The binder covered a patch of strands and adjoining loops on a DUF3168 domain-containing protein, where exposed aromatic and aliphatic side chains lay among lysines and small polar residues. All structures and binding outcomes described here were computed, not measured.

Target sequence: MAEPEKLTIQDAENAQKGILALALAYPDYPKLFKADNTTIRWNSIKADRSIGLFPIQGAVYLKKYVSGSYVAQMPFQILYKCSPTTNRASIEAQEMLNNLAAWMEESGIEFKDPHLTLQSITRTSPVYGGEQDEKTVVYAINIQLKYFYKK

Starting binder, the first reference: SKRERALARARAVVARAEREAGTVEEYIDMLDDFLVKIISEDEIEFDIARDFLNEQMKERLREAQ

Backbone model:
Amino acid sequence: MAEPEKLTIQDAENAQKGILALALAYPDYPKLFKADNTTIRWNSIKADRSIGLFPIQGAVYLKKYVSGSYVAQMPFQILYKCSPTTNRASIEAQEMLNNLAAWMEESGIEFKDPHLTLQSITRTSPVYGGEQDEKTVVYAINIQLKYFYKK
Amino acid sequence: SKRERALARARAVVARAEREAGTVEEYIDMLDDFLVKIISEDEIEFDIARDFLNEQMKERLREAQ
Repeated sequence: MAEPEKLTIQDAENAQKGILALALAYPDYPKLFKADNTTIRWNSIKADRSIGLFPIQGAVYLKKYVSGSYVAQMPFQILYKCSPTTNRASIEAQEMLNNLAAWMEESGIEFKDPHLTLQSITRTSPVYGGEQDEKTVVYAINIQLKYFYKK
Repeated sequence: SKRERALARARAVVARAEREAGTVEEYIDMLDDFLVKIISEDEIEFDIARDFLNEQMKERLREAQ
């Protein structure tokens, strides 16, 4: 087992709640996209137009200190499922992901646990395309959340 | 420079902790509290201070042995 037995599971739950709340609060979604719990989900995504937020692989601990404090991460991706019919609509969908990610980077989260302090939220990829069927495209962007645990 | 600023600030908190901490635990806690303070200010300065302060903590723990 590569990680300590401490509050790592609780850290992830605090982080995912904060990230989901940020996505729900983003003010600049396209006019016809309703940002609510039916269209924005953690660790799942709908069959139609929606956003999914998914944790992705990566080391949990980036640096441990002799005090028992550490810097850790929770990397995740944002998937946007949509059906663009023009090149303009496709570009606008990708721009939405970039703008959402930038807004998350600027806004940050607060943790419920007073031992945890946000260091940064940072894009770690450009927007890229996922698998498509005849009428559906999924765009993705990867993001790293970094935080400090003070023992 | 960011490096010079980060190290000057880190040395100041070490000097304060050396004067004021009565135990190794208090010394370490004062240094970690400083790191909590600066983590939201600048990531590069945090990283520099973190590495310096971690070495100071190691040295203090060795002395307590």

## Candidate 1

Following Ala8→Glu and Val36→Ala, predicted affinity decreased against the reference, and no reliable pose emerged. Binder Ala8, in helix 1, had made no steady contact, but Val36, in helix 2, had rested on target Phe148 and Lys150. Alanine probably covered them less well.

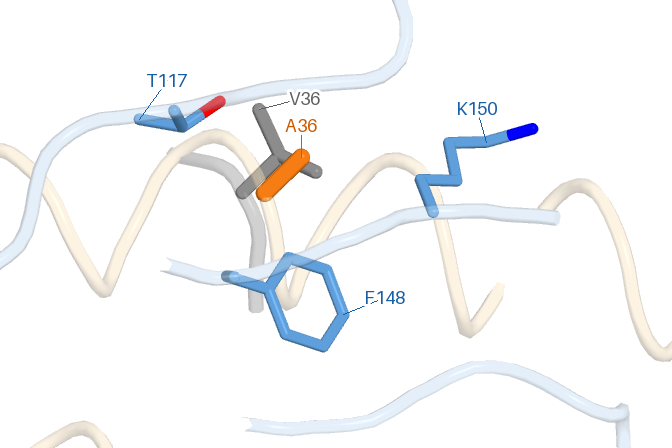
Val36→Ala near target Thr117, Phe148 and Lys150, with the old side chain gray, the new one orange and target residues blue. Dashes in these pictures mark polar contacts in a single prediction; the discussion ignores those that don't recur across predictions.

## Candidate 2

With Ile39→Leu, Asp51→Ala and Lys58→Arg, the binder appeared in the model to bind less tightly. Its Ile39 had lain against target Thr117, Gln119 and Phe148, and its Lys58 against Val66. The variant's placement was uncertain, but alanine could not reproduce Asp51's salt bridge from helix 3 to target Lys63.

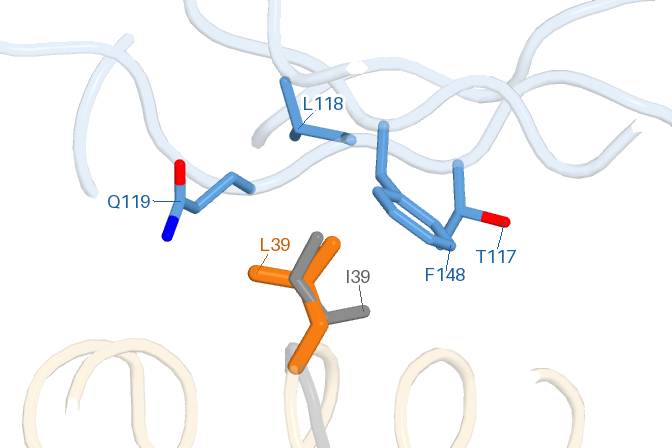
Ile39→Leu, overlaid on the reference pose, near target Thr117, Gln119 and Phe148.

## Candidate 3

When Asp32→Gln, Asp33→Asn and Lys58→Arg were applied, predicted binding went down, leaving no dependable pose. Binder Asp32 had hydrogen-bonded to target Ser67 and Ser69 and leaned on Lys150, with which Asp33 formed a salt bridge. Neutralizing both acids plausibly weakened the attraction to that loop lysine.

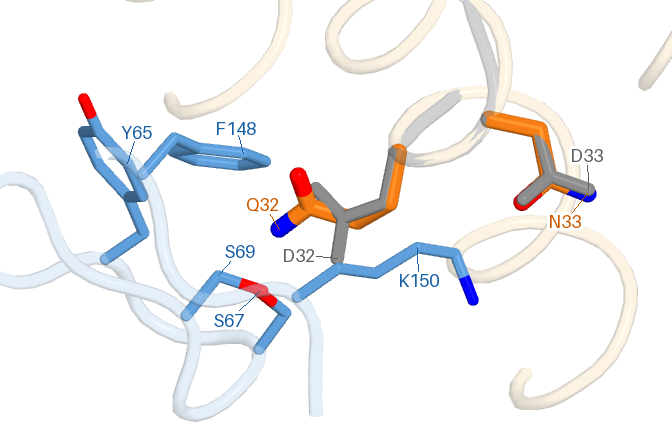
Asp32→Gln and Asp33→Asn, overlaid on the reference pose, near target Ser67, Ser69 and Lys150.

## Candidate 4

Asp29→Gln, Phe46→Tyr and Met57→Thr seemed to diminish predicted affinity, and the complex was poorly defined. Binder Asp29 had paired with target Lys150, Phe46 had sat on Val71, Gln119 and Phe148, and Met57 had touched Val66. Either the lost charge or a hydroxyl in a largely nonpolar contact could have contributed.

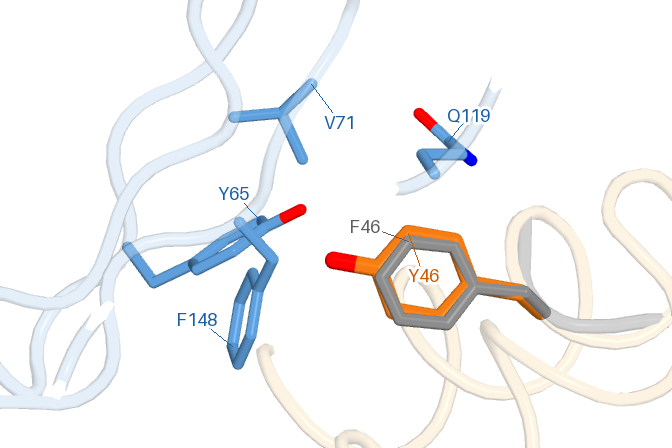
Phe46→Tyr, overlaid on the reference pose, near target Val71, Gln119 and Phe148.

## Candidate 5

Placed in the reference, Asp47→Leu and Asp51→Ile were predicted to be unfavorable to binding. Binder Asp47 had only grazed target Gln119, so losing Asp51's bridge to Lys63 was the likelier cost, although no trustworthy pose was available to confirm it.

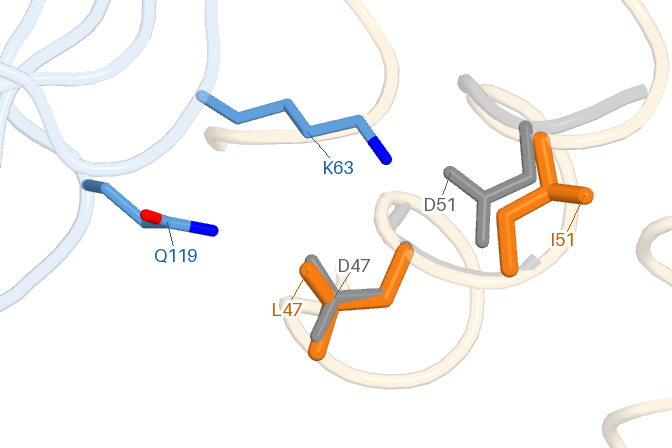
Asp51→Ile and Asp47→Leu, overlaid on the reference pose, near target Lys63 and Gln119.

## Candidate 6

For the Asp33→Tyr and Glu43→Phe variant, computed affinity fell and docking became uncertain. Binder Asp33 had paired with target Lys150, while Glu43 had lain along Gln119 and paired with Lys146. Aromatic rings can lie against lysines, but cannot supply the complementary charge.

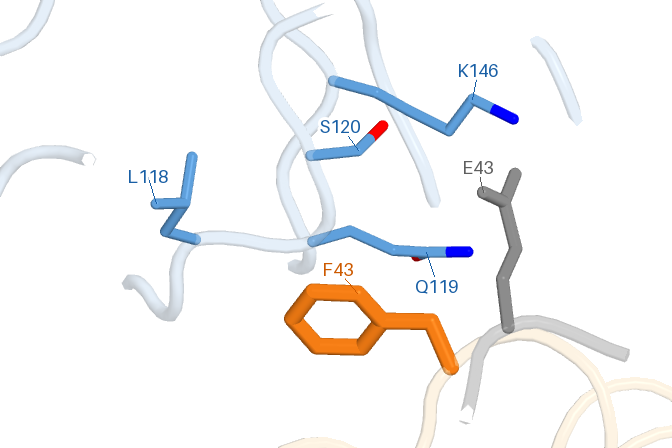
Glu43→Phe near target Gln119, Ser120 and Lys146.

## Candidate 7

After Asp29→Pro and Leu35→Lys, modelled affinity decreased, with no settled binding mode. Proline removed a partner of target Lys150 and may have strained helix 2. Lysine put a charge where binder Leu35 had made a nonpolar contact with target Phe148.

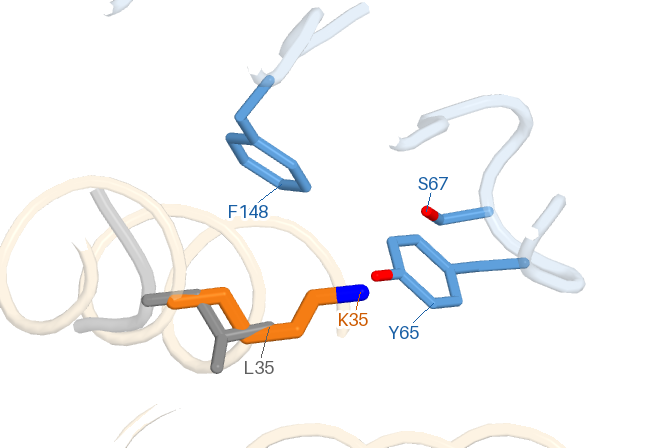
Leu35→Lys, overlaid on the reference pose, near target Tyr65, Ser67 and Phe148.

## Candidate 8

With Asp32→Tyr, Phe46→Trp and Asn54→Met, the binder was predicted to hold less tightly and could not be placed reliably. Binder Asn54 had rested on target Tyr65 and hydrogen-bonded to the Val66 backbone, a bond methionine was ill suited to keep. The larger rings also altered the contacts with the target's serines and Val71, so no single cause stood out.

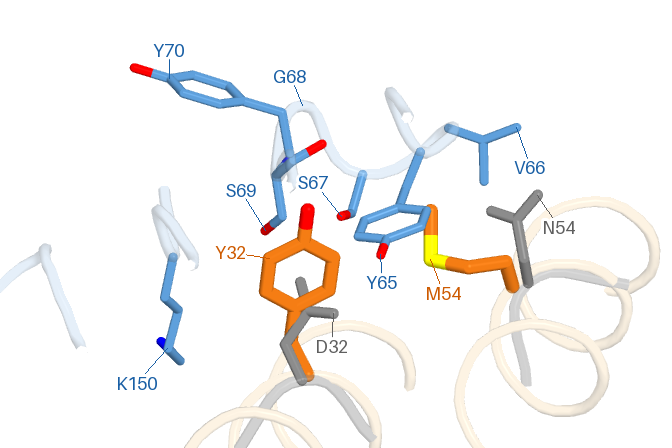
Asp32→Tyr and Asn54→Met, overlaid on the reference pose, near target Tyr65, Val66, Ser67 and Ser69.

## Candidate 9

Once Arg50→Trp, Asp51→Tyr and Asn54→Val were introduced, computed binding went down and the pose was unresolved. Binder Arg50 had lain against target Tyr65 and hydrogen-bonded to it. Its neighbors' polar links to Lys63 and the Val66 backbone were probably lost as this face of helix 3 turned hydrophobic.

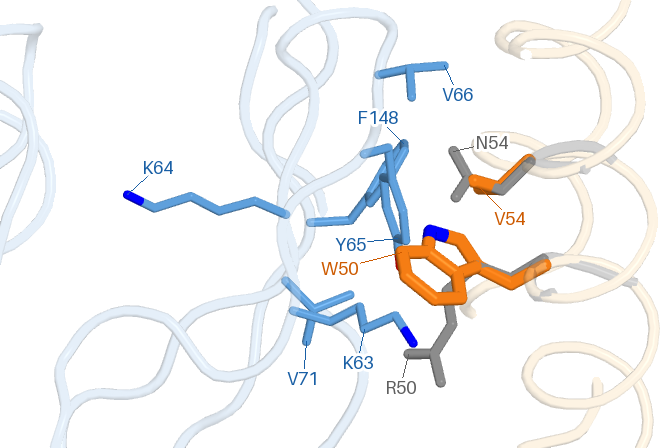
Arg50→Trp and Asn54→Val, overlaid on the reference pose, near target Lys63, Tyr65 and Val66.

## Candidate 10

Phe46→Leu and Met57→Ile appeared to diminish modelled affinity, without yielding a credible complex. Both kept their nonpolar character, which suggested that shape mattered: leucine may have covered target Val71 and Phe148 less fully than the flat ring, or isoleucine may have fitted Val66 poorly.

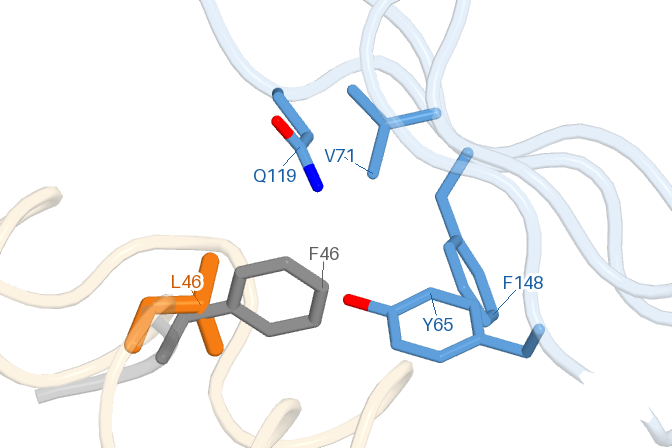
Phe46→Leu near target Val71, Gln119 and Phe148.

## Candidate 11

In the prediction, Asp32→Glu and Asp51→Met were unfavorable to binding, and the binder's position was left in doubt. Glutamate kept the charge, but its extra length may have misaligned the hydrogen bonds to target Ser67 and Ser69. Methionine offered Lys63 no charge.

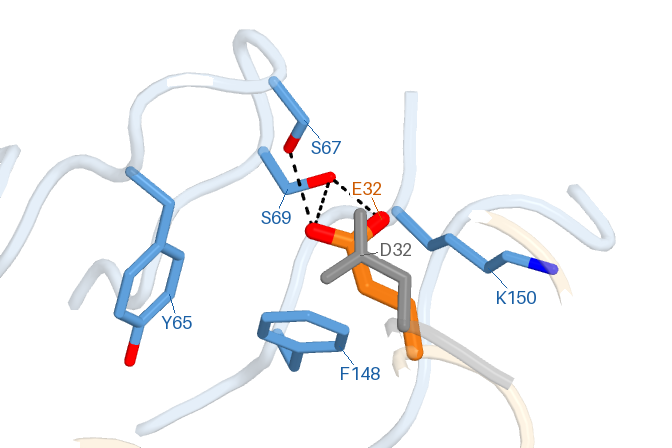
Asp32→Glu near target Ser67, Ser69 and Lys150.

## Candidate 12

For the variant carrying Asp29→Gln and Glu43→Tyr, expected affinity fell, and no convincing pose was found. The replacements could still form hydrogen bonds, but that apparently did not compensate for the salt bridges to target Lys150 and Lys146.

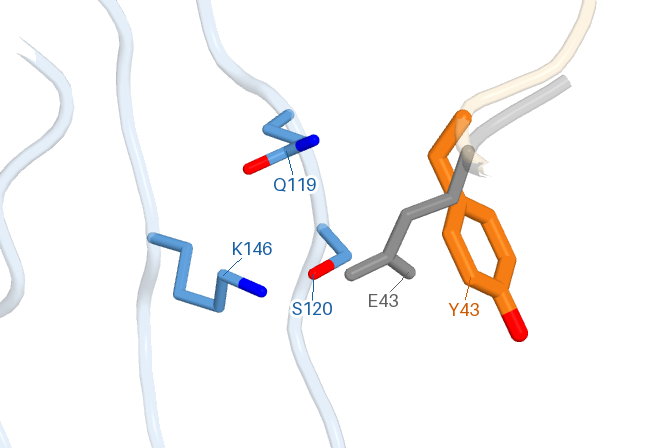
Glu43→Tyr, overlaid on the reference pose, near target Gln119, Ser120 and Lys146.

## Candidate 13

Following Ile28→Ala, Arg50→Lys and Asn54→Glu, predicted affinity decreased and the interface was ill defined. Alanine shortened the binder side chain that had met target Ser67, and lysine changed the group facing Tyr65. Glutamate may have been too long for Asn54's bond to the Val66 backbone.

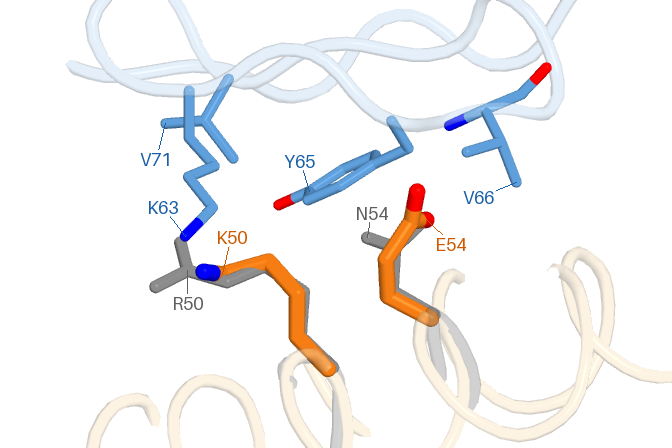
Arg50→Lys and Asn54→Glu, overlaid on the reference pose, near target Tyr65 and Val66.

## Candidate 14

With Glu41→Val, Asn54→Asp and Met57→Asn, the binder was predicted to bind more tightly, and this became the reference. Binder position 41 made no steady contact before or after. Asp54, close to asparagine in shape, kept the contact with target Tyr65 and the bond to the Val66 backbone. Asn57 merely brushed Val66 and Ser67, giving up methionine's packing. The contacts did not explain the gain.

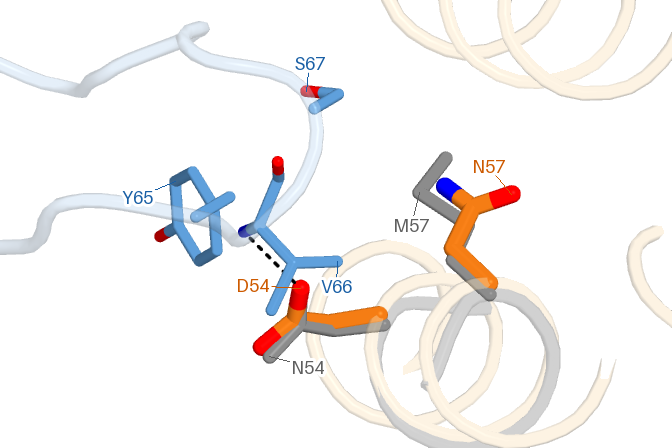
Asn54→Asp and Met57→Asn near target Tyr65, Val66 and Ser67.

## Candidate 15

When Ile39→Ala and Arg50→Gly were applied, predicted binding went up sharply, and both were carried into a new reference. Binder Ala39 rested on target Thr117, whereas isoleucine in the preceding reference had met Gln119 and Phe148. Gly50 scarcely reached Tyr65, losing arginine's hydrogen bond. Elsewhere, binder Glu43 gained a hydrogen bond to target Ser120, and Phe46 left Gln119. Removing bulk may have let the helices settle better, though neither change was tested alone.

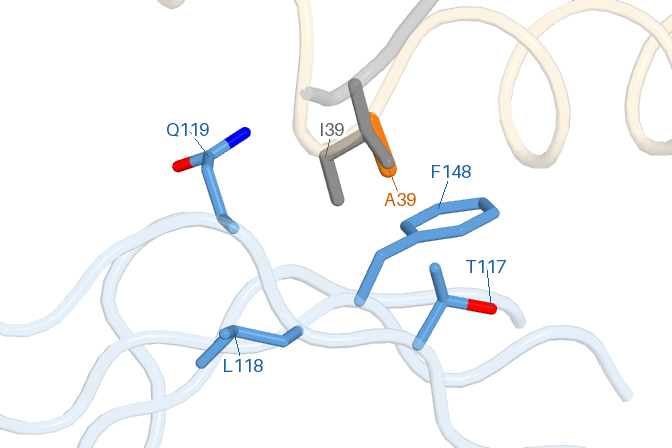
Ile39→Ala near target Thr117, Gln119 and Phe148.

## Candidate 16

Ala39→Val, Asp51→Asn and Leu61→Met seemed to diminish computed affinity greatly, leaving no reliable pose. Valine restored bulk beside target Thr117, asparagine removed the charge facing Lys63, and methionine replaced a leucine that had lain on Val66. Crowding and the lost salt bridge were both plausible causes.

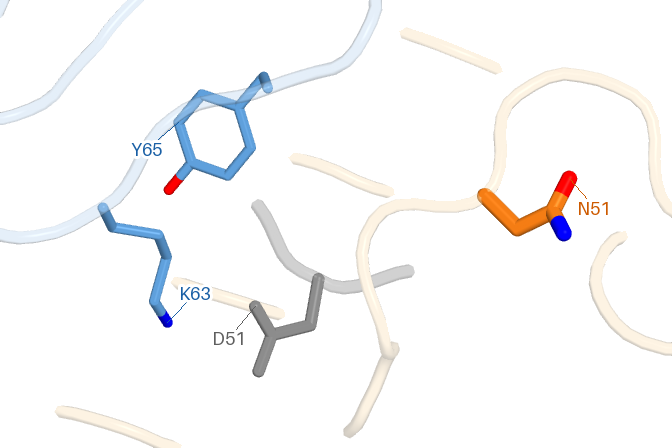
Asp51→Asn, overlaid on the reference pose, near target Lys63 and Tyr65.

## Candidate 17

Added to the reference, Asp32→Tyr, Ser40→Asp and Glu43→Asn were unfavorable to predicted binding. Binder Tyr32 spread across target Tyr65, Ser69, Phe148 and Lys150 and bonded to the Val66 backbone, but lost the hydrogen bonds to the serines. Asp40, like the serine it replaced, only skimmed Leu118 and Gln119. Asn43 hydrogen-bonded to Gln119 and Ser120 but gave up the Lys146 salt bridge, and Phe46 regained Gln119. The broader packing apparently did not repay the lost polar interactions.

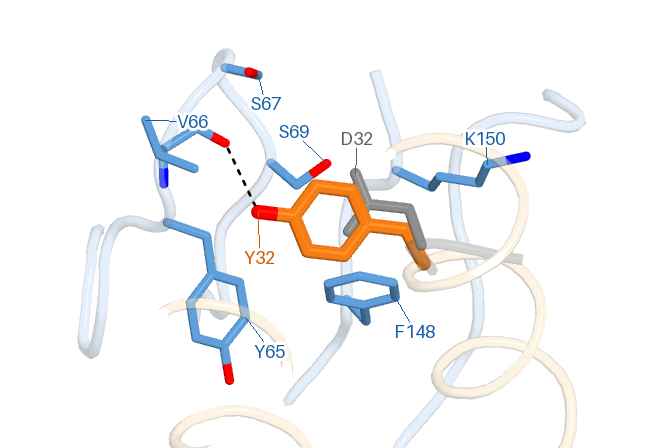
Asp32→Tyr near target Tyr65, Val66, Ser69, Phe148 and Lys150.

## Candidate 18

For the Asp29→Lys, Glu43→Lys and Gly50→Asn variant, predicted affinity fell steeply, and the binder had no well-defined position. The new lysines replaced the partners of target Lys150 and Lys146, probably turning attraction into repulsion. Asparagine also returned a side chain to the space beside Tyr65.

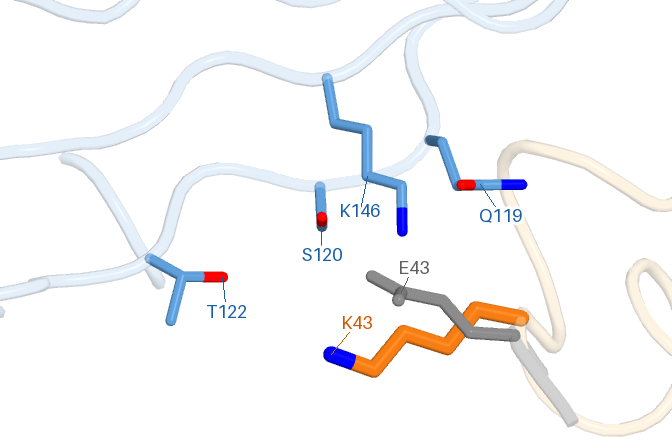
Glu43→Lys, overlaid on the reference pose, near target Gln119, Ser120 and Lys146.

## What the predictions favored

Candidate 15 was the best design, with a confidently modelled interface and far stronger predicted binding than the start. It carried Ile39→Ala, Glu41→Val, Arg50→Gly, Asn54→Asp and Met57→Asn.

Final binder: SKRERALARARAVVARAEREAGTVEEYIDMLDDFLVKIASVDEIEFDIAGDFLDEQNKERLREAQ

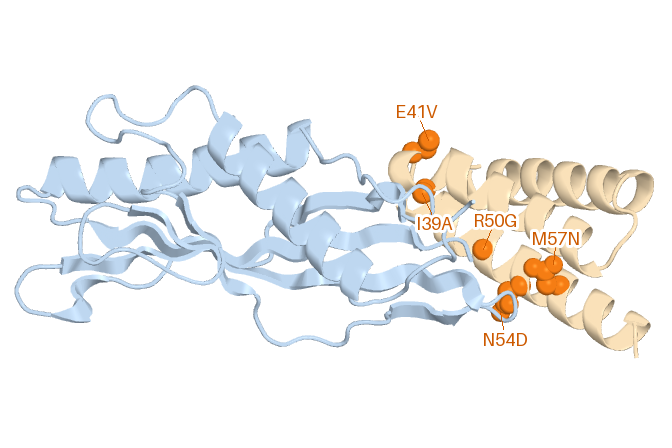
The final complex, with the target pale blue, the binder pale orange and side chains that differ from the start as orange spheres.

Because changes always came in groups, the preferences at individual positions remained inferences. The predictions favored a nonpolar core, with binder Leu35, Val36 and Phe46 on target Phe148 and Phe46 also on Val71. Around it they favored acids facing the target's lysines: Asp29 and Asp33 at Lys150, Glu43 at Lys146 and Asp51 at Lys63.

Along the target loop containing Val66, they favored short polar side chains, with binder Asp32 bonding to Ser67 and Ser69 and Asp54 to the Val66 backbone, while Ile28, Lys58 and Leu61 supplied packing. Small residues were preferred together at binder positions 39 and 50, opposite Thr117 and Tyr65. The changes to avoid, on these predictions, were neutralizing or reversing the lysine-facing acids, replacing Phe46, shrinking or charging the nonpolar core, lengthening the side chains at 32 and 54, and restoring bulk at 39 and 50.